The target is an Ead/Ea22-like family protein from Citrobacter.

Target sequence: MTATNKPMTGAQLDELMAVAMRMQSDSEKMGERPVSLFAYAVQIAVLEIREVRSKYEELQSQNADMAVQLTNAESKCRELAAGHWPRLQEQDINALMRFNETCEDGEGYDIGAEAMARLVEIGLAGKGPHGIRNITPFGQWVINAREGEVDLEPLKTEEDNIAESALRMAQLRTGAAQ

Starting binder sequence: SEAFINFSLNLLLQFSRKNGRFSPAGFVDFAREAAEEADDPEERETIESVLDFAEDMFGEAIARARQ

Folding the sequences together gives this model.
Amino acid sequence: MTATNKPMTGAQLDELMAVAMRMQSDSEKMGERPVSLFAYAVQIAVLEIREVRSKYEELQSQNADMAVQLTNAESKCRELAAGHWPRLQEQDINALMRFNETCEDGEGYDIGAEAMARLVEIGLAGKGPHGIRNITPFGQWVINAREGEVDLEPLKTEEDNIAESALRMAQLRTGAAQ
Amino acid sequence: SEAFINFSLNLLLQFSRKNGRFSPAGFVDFAREAAEEADDPEERETIESVLDFAEDMFGEAIARARQ
């Protein structure tokens, strides 16, 4: 009986379905309605188990895909930061911080056209809908680092990012068993 | 619960492998013997629940078969 505390395999479910179908056929010939109803319930239970398993597998695949996408997006942000970070001046960071303050208030920017053009040139700001300026993901990362939330060291290599993505996928697969 | 359903279905499969044809009285006898042999109290309680279900479902058929 030790096998009874493990999930039934697909082959065992196939065998059980065949058993239930035979039970239903035999009981109908003999007029044993309670057995027929039980046989039908067993068939429904097998189908439900298969559907739940299929849905679980689909969700696991979706989680793995999203983990890869997240890792790639984070790596891209770090790559852009590494390209710009050595050239950032205190003036650039101060202008970015001021722009961030004015964006939150719903006002236009007050740092001046030259400073805004500089922020766009170095990738801290960009164009949003209808020509409105917004803070890029790189800009937000710099803001967070200024506030002491992020280390501003150069980003990892592409090989490091690939290894990190693979580890994240493996962690999601083992953790998602719940 | 899924664990109860999985166990109950496995018990039916084991019975079917040994007997080839389902009979309510035979299944009840098989399950009762399995409950007596079970070491795990939780497993025994599960089998006893299956026996209660079988009596509710098949009680009249079992009684006729044993006369």

All structures and effects described here come from computation, and none was measured in an experiment.

## Candidate 1

What does Phe7→Asn/Leu9→Met/Leu13→Arg do to the starting minibinder, the first incumbent?

Predicted binding is greatly reduced, with no reliable bound structure. In the incumbent, Phe7 rests on target Thr4, Leu9 on target Leu16 and Val42, and Leu13 on target Gln12, Glu15 and Leu16. Replacing these side chains together, two with polar groups, probably disrupts helix 1's hydrophobic packing.

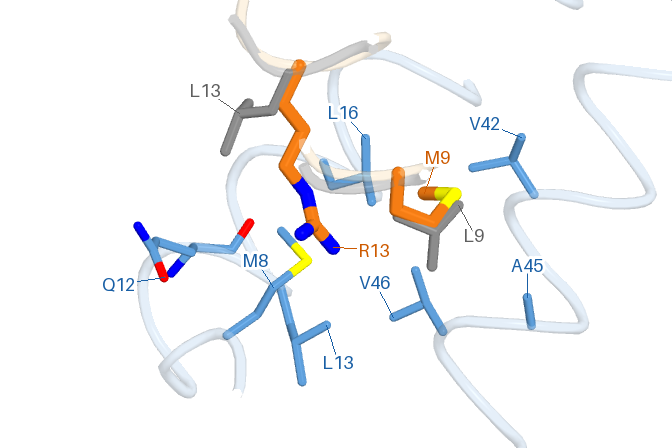
Leu9→Met/Leu13→Arg is overlaid on the earlier pose near target Leu16 and Val42, with old side chains gray, new ones orange and target residues blue. Only one of the repeated predictions is pictured each time, with dashes for its possible hydrogen bonds; the text counts only contacts that most of the models share.

## Candidate 2

How does Phe7→Pro/Glu43→Arg fare?

It comes out behind in the prediction. Arg43 hydrogen-bonds to target Thr2 and the Ala3 backbone, but Pro7 gives up the contact with target Thr4, and binder Arg21 loses its salt bridge to target Asp26. Proline lacks a backbone amide hydrogen and may distort helix 1.

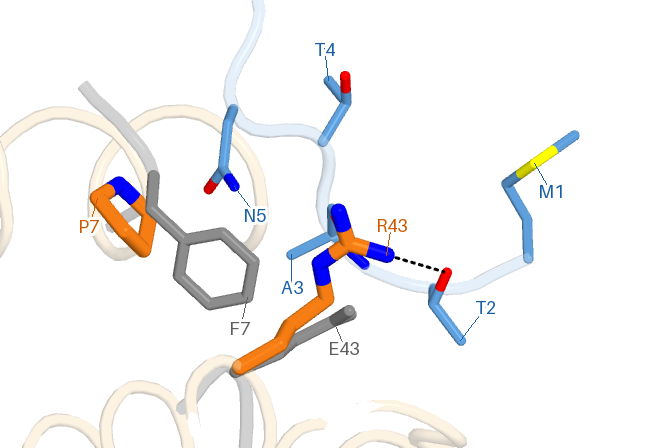
Phe7→Pro/Glu43→Arg is shown with target Met1 through Asn5.

## Candidate 3

What is the effect of Glu2→Asp/Ser8→Leu?

The predicted effect is strongly positive, and this candidate becomes the incumbent. Binder position 2 has no lasting target contact before or after. Leu8, in helix 1, reaches target Phe38, which the small, polar serine did not. Covering more of that aromatic ring is a plausible source of the gain, although neither mutation is tested alone.

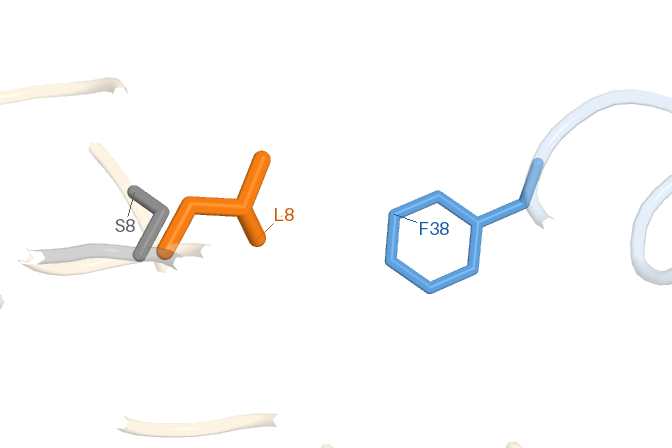
Ser8→Leu is shown beside target Phe38.

## Candidate 4

What happens when the new incumbent receives Leu8→Tyr/Ala34→Trp/Glu43→Tyr?

The result is expected to be a much weaker binder. Tyr8 still meets target Phe38, Trp34 gains contact with target Met1 and Thr2, and Tyr43 only grazes the target. However, binder Phe53 loses its hold on target Phe38, suggesting that the added bulk disturbs the fit.

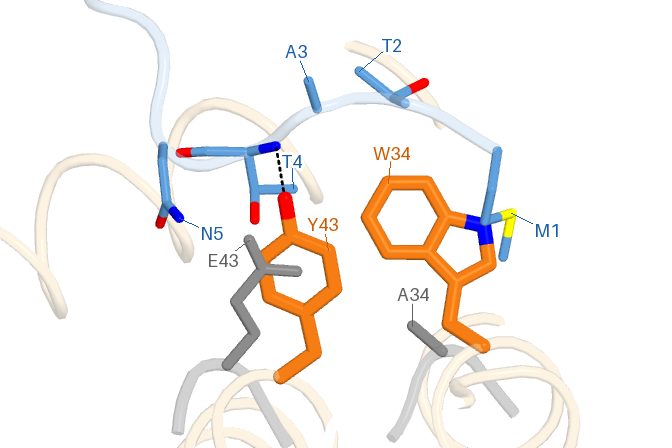
Ala34→Trp/Glu43→Tyr is shown with target Met1 through Asn5.

## Candidate 5

Does Asn10→Lys/Ser16→Arg help or hurt?

It is expected to hurt badly, and the complex cannot be modelled with confidence. The incumbent's Asn10 lies against target Met8, and its Ser16 against target Val19. Long, positively charged side chains may be hard to accommodate beside these nonpolar partners.

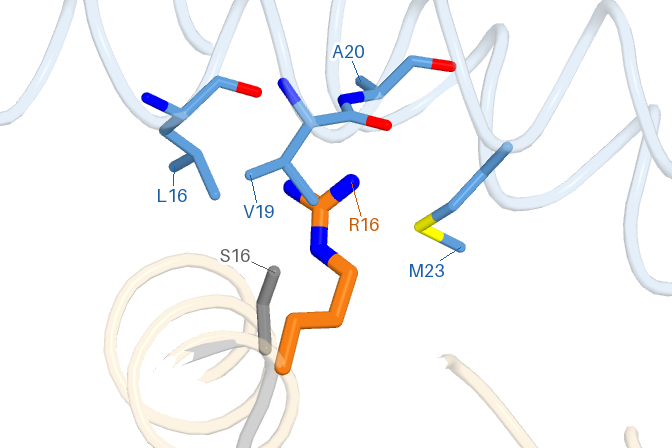
Ser16→Arg is overlaid on the earlier pose near target Leu16, Val19, Ala20 and Met23.

## Candidate 6

Where does Arg17→Gln/Phe53→Ile stand against the incumbent?

Predicted binding is reduced. Arg17's salt bridge to target Glu15 becomes a hydrogen bond from neutral Gln17. In helix 3, the smaller Ile53 does not maintain Phe53's contact with target Phe38. Either the lost charge pairing or the lost aromatic packing could be responsible.

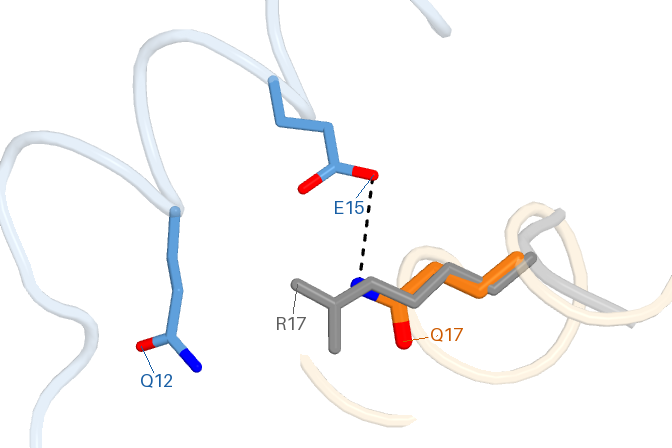
Arg17→Gln is shown with target Gln12 and Glu15.

## Candidate 7

What comes of Asn10→Met/Gln14→Leu/Phe53→Glu?

The predicted effect is strongly negative, leaving the binder's placement uncertain. Asn10, which touched target Met8, and Gln14, which brushed the target's N-terminus, both turn hydrophobic. Glu53 puts a charge where a ring lay against target Phe38, a likely mismatch that cannot be separated from the other mutations.

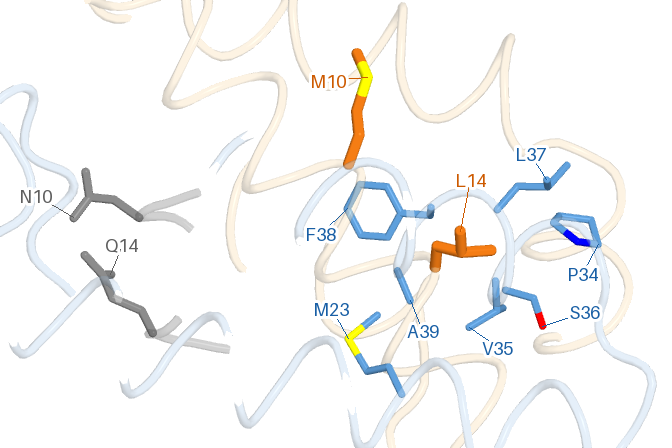
Asn10→Met/Gln14→Leu is overlaid on the earlier pose, with target Met23 and Pro34 through Ala39 drawn.

## Candidate 8

How does Leu12→Tyr/Gln14→Met compare?

It falls far behind in the prediction, and no convincing complex emerges. Binder Gln14 had little contact to lose, but Leu12 nestles among target Leu16, Met23, Phe38 and Val42. Tyrosine's larger ring and polar hydroxyl may not fit that hydrophobic space.

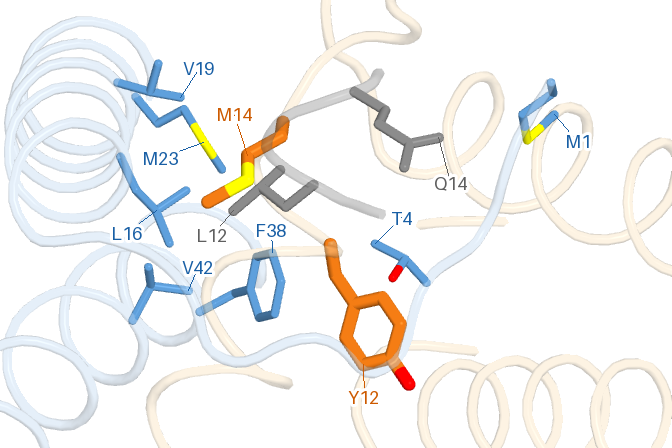
Leu12→Tyr/Gln14→Met is overlaid on the earlier pose near target Met1, Leu16, Met23, Phe38 and Val42.

## Candidate 9

What follows from Leu13→Asn/Phe22→Ile?

A much weaker binder is expected, with no dependable binding arrangement. Leu13 covered target Met8, Gln12 and Glu15, while Phe22, in the loop after helix 1, spanned target Met23, Val35 and Phe38. Polar asparagine and shorter, branched isoleucine probably cover these surfaces less well.

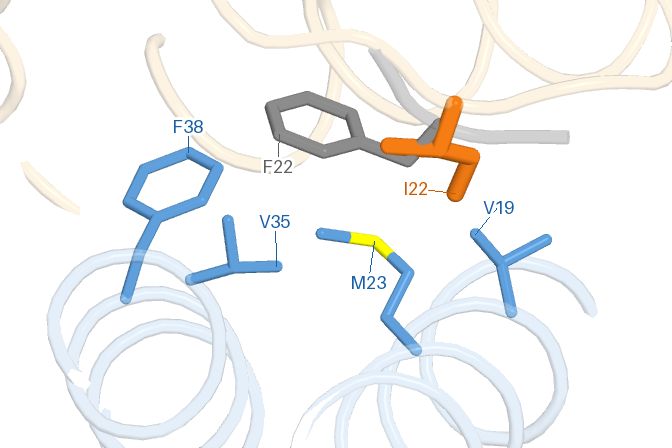
Phe22→Ile is overlaid on the earlier pose near target Met23, Val35 and Phe38.

## Candidate 10

Which way does Phe7→Leu/Phe22→Trp/Phe53→Glu move the prediction?

Predicted binding is sharply reduced. Trp22 keeps phenylalanine's partners, target Met23, Val35 and Phe38. Leu7 retains target Thr4 but lets go of Ala3 and Asn5, and binder Leu9 slips off target Met8. Glu53 makes no stable contact, again suggesting that the site beside target Phe38 prefers an aromatic ring.

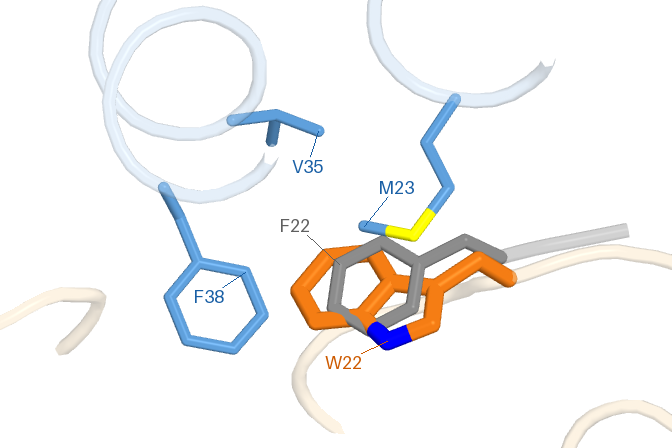
Phe22→Trp is shown with target Met23, Val35 and Phe38.

## Candidate 11

What does Leu12→Val/Phe22→Glu/Glu43→Tyr bring?

These mutations are expected to hurt severely, and the modelled complex is unreliable. Binder Glu43 was only marginally involved, but Leu12 and Phe22 both pressed against target Met23 and Phe38. Valine may leave a gap there, while glutamate would bring a charge into nonpolar surroundings.

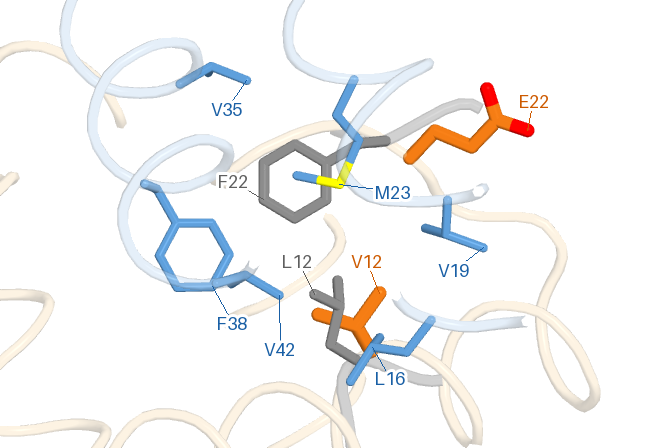
Leu12→Val/Phe22→Glu is overlaid on the earlier pose near target Met23, Val35, Phe38 and Val42.

## Candidate 12

How does the incumbent respond to Asn6→Asp/Leu9→Met/Phe58→Val?

The predicted effect is heavily negative, with no clear docking position. Asn6 hydrogen-bonded to the backbone of target Asn5 and Lys6, and aspartate lacks its donor group. Met9 reshapes the side chain facing target Met8, Leu16 and Val42, and Val58 removes a ring from target Pro34, Val35 and Phe38. Any of these could contribute.

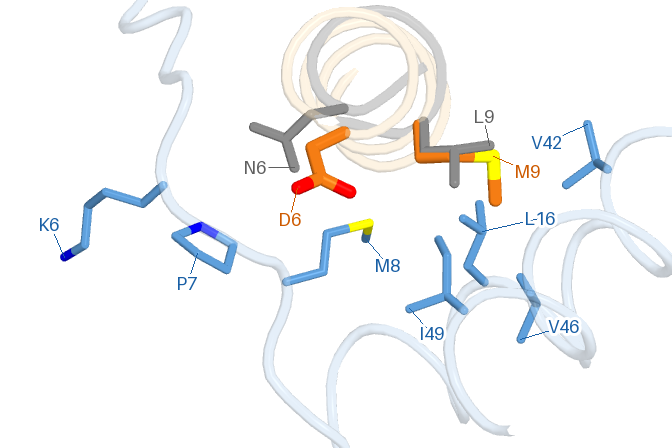
Asn6→Asp/Leu9→Met is overlaid on the earlier pose near target Lys6, Met8, Leu16 and Val42.

## Candidate 13

What about Asn6→Ser/Leu11→Pro/Glu33→Tyr?

This candidate comes out well behind in the prediction and finds no trustworthy position on the target. Binder Leu11 and Glu33 had little or no target contact, but proline in the middle of helix 1 probably bends it. Serine may also be too short to reproduce Asn6's bonds to the target backbone.

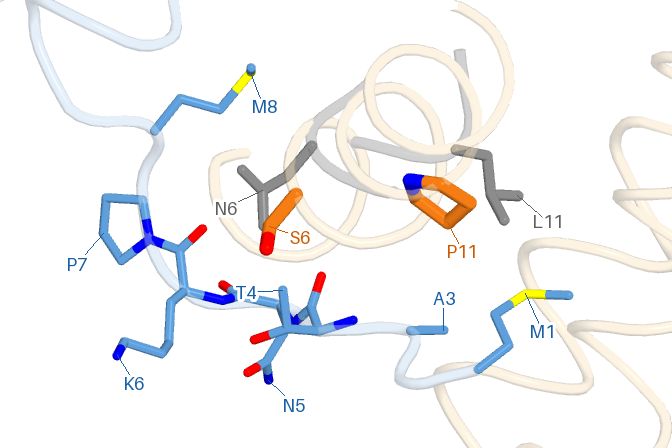
Asn6→Ser/Leu11→Pro is overlaid on the earlier pose near target Met1 and Ala3 through Met8.

## Candidate 14

Is Phe7→Glu/Glu33→Leu/Met57→Gln expected to bind more strongly or more weakly?

The prediction is for a weaker binder. Glu7 only skims target Ala3, Thr4 and Asn5, where phenylalanine packed, and Leu33 finds no steady partner. Gln57 trades methionine's contact with target Phe38 for a hydrogen bond to the target's Pro34 backbone, which may not repay the lost hydrophobic packing.

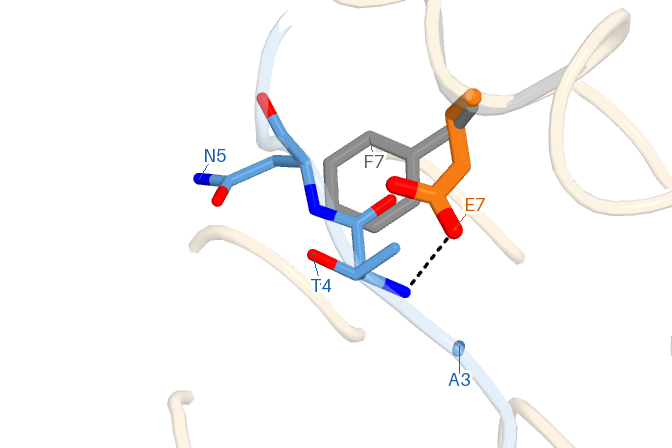
Phe7→Glu is shown with target Ala3, Thr4 and Asn5.

## Candidate 15

How does Leu9→Glu/Phe30→Met turn out?

Predicted binding is much reduced, and the complex is poorly defined. Glu9 would put a carboxylate against target Met8, Leu16 and Val42, where shedding its water should be costly. Met30 also replaces a helix 2 ring that touched target Met1, so the cause may be shared.

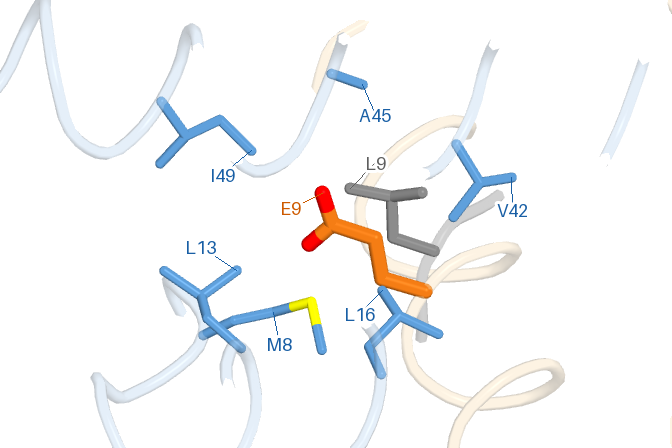
Leu9→Glu is overlaid on the earlier pose near target Met8, Leu16 and Val42.

## Candidate 16

What is the effect of Phe7→Ala/Asn10→Gln/Met57→Phe?

Predicted binding is improved, and this candidate takes over as incumbent. Ala7 hardly touches target Thr4, so a ring is not essential there. The longer Gln10 keeps target Met8, adds Thr4 and hydrogen-bonds to the target's Lys6 backbone. Phe57 extends methionine's contact with target Phe38 to Pro34 and Leu37.

Binder Leu11 and Glu43 also engage target Thr4, and binder Asn6 swaps a backbone bond from target Asn5 to Met8. A better-seated target tail and broader hydrophobic coverage could both contribute.

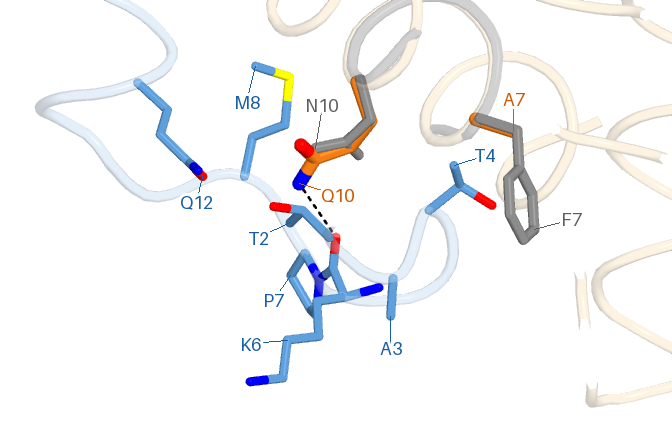
Phe7→Ala/Asn10→Gln is shown with target Thr4, Lys6 and Met8.

## Candidate 17

What does Leu9→Arg/Phe22→Tyr do to this incumbent?

The predicted effect is strongly negative, and no credible bound structure results. Arg9 brings a bulky charged group to target Met8, Leu16 and Val42, while Tyr22 adds a hydroxyl near target Met23, Val35 and Phe38. Both sites are hydrophobic, so either mutation could be at fault.

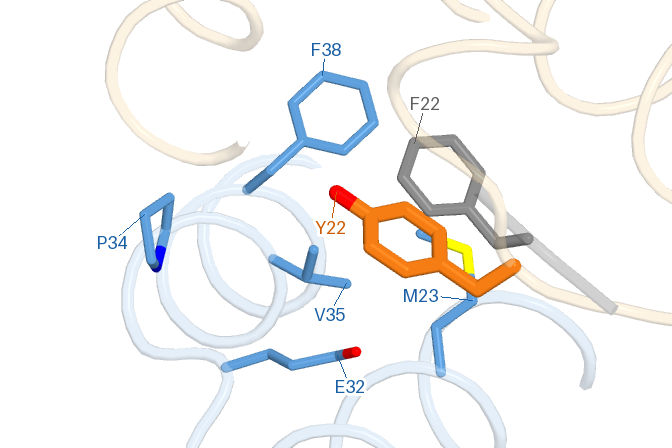
Phe22→Tyr is overlaid on the earlier pose near target Met23, Val35 and Phe38.

## What this target wants

The best design is candidate 16, which carries Glu2→Asp/Phe7→Ala/Ser8→Leu/Asn10→Gln/Met57→Phe. It is expected to be a much stronger binder than the start, and its interface is modelled with confidence.

Final binder sequence: SDAFINALLQLLLQFSRKNGRFSPAGFVDFAREAAEEADDPEERETIESVLDFAEDFFGEAIARARQ

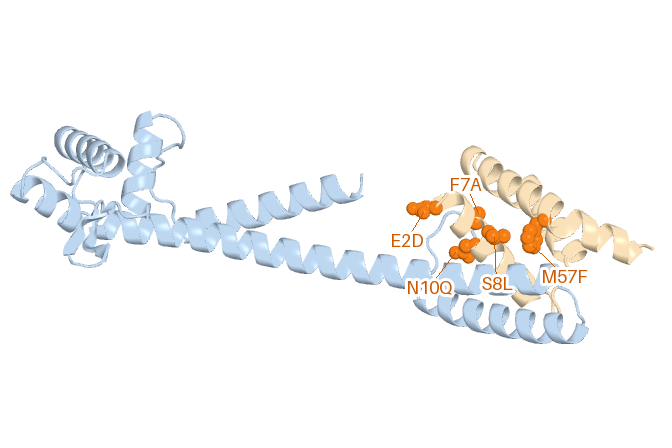
The whole final complex shows the target in pale blue, the binder in pale orange and side chains that differ from the start as orange spheres.

The predictions favor hydrophobic packing around target Phe38, supplied by binder Leu8 and Leu12 and phenylalanines 22, 53, 57 and 58. Binder Leu9 and Leu13 extend that surface over target Met8 and Leu16. At the edges, they favor amides at binder positions 6 and 10 to bond with the backbone of the target's N-terminal tail, a small Ser16 beside target Val19, and Arg17 opposite target Glu15.

They disfavor charges on the hydrophobic face, proline in helix 1, loss of the rings around target Phe38, and changes of size or shape at binder positions 9, 12 and 22. Since every candidate combines mutations, these preferences are inferred from patterns and not from isolated changes.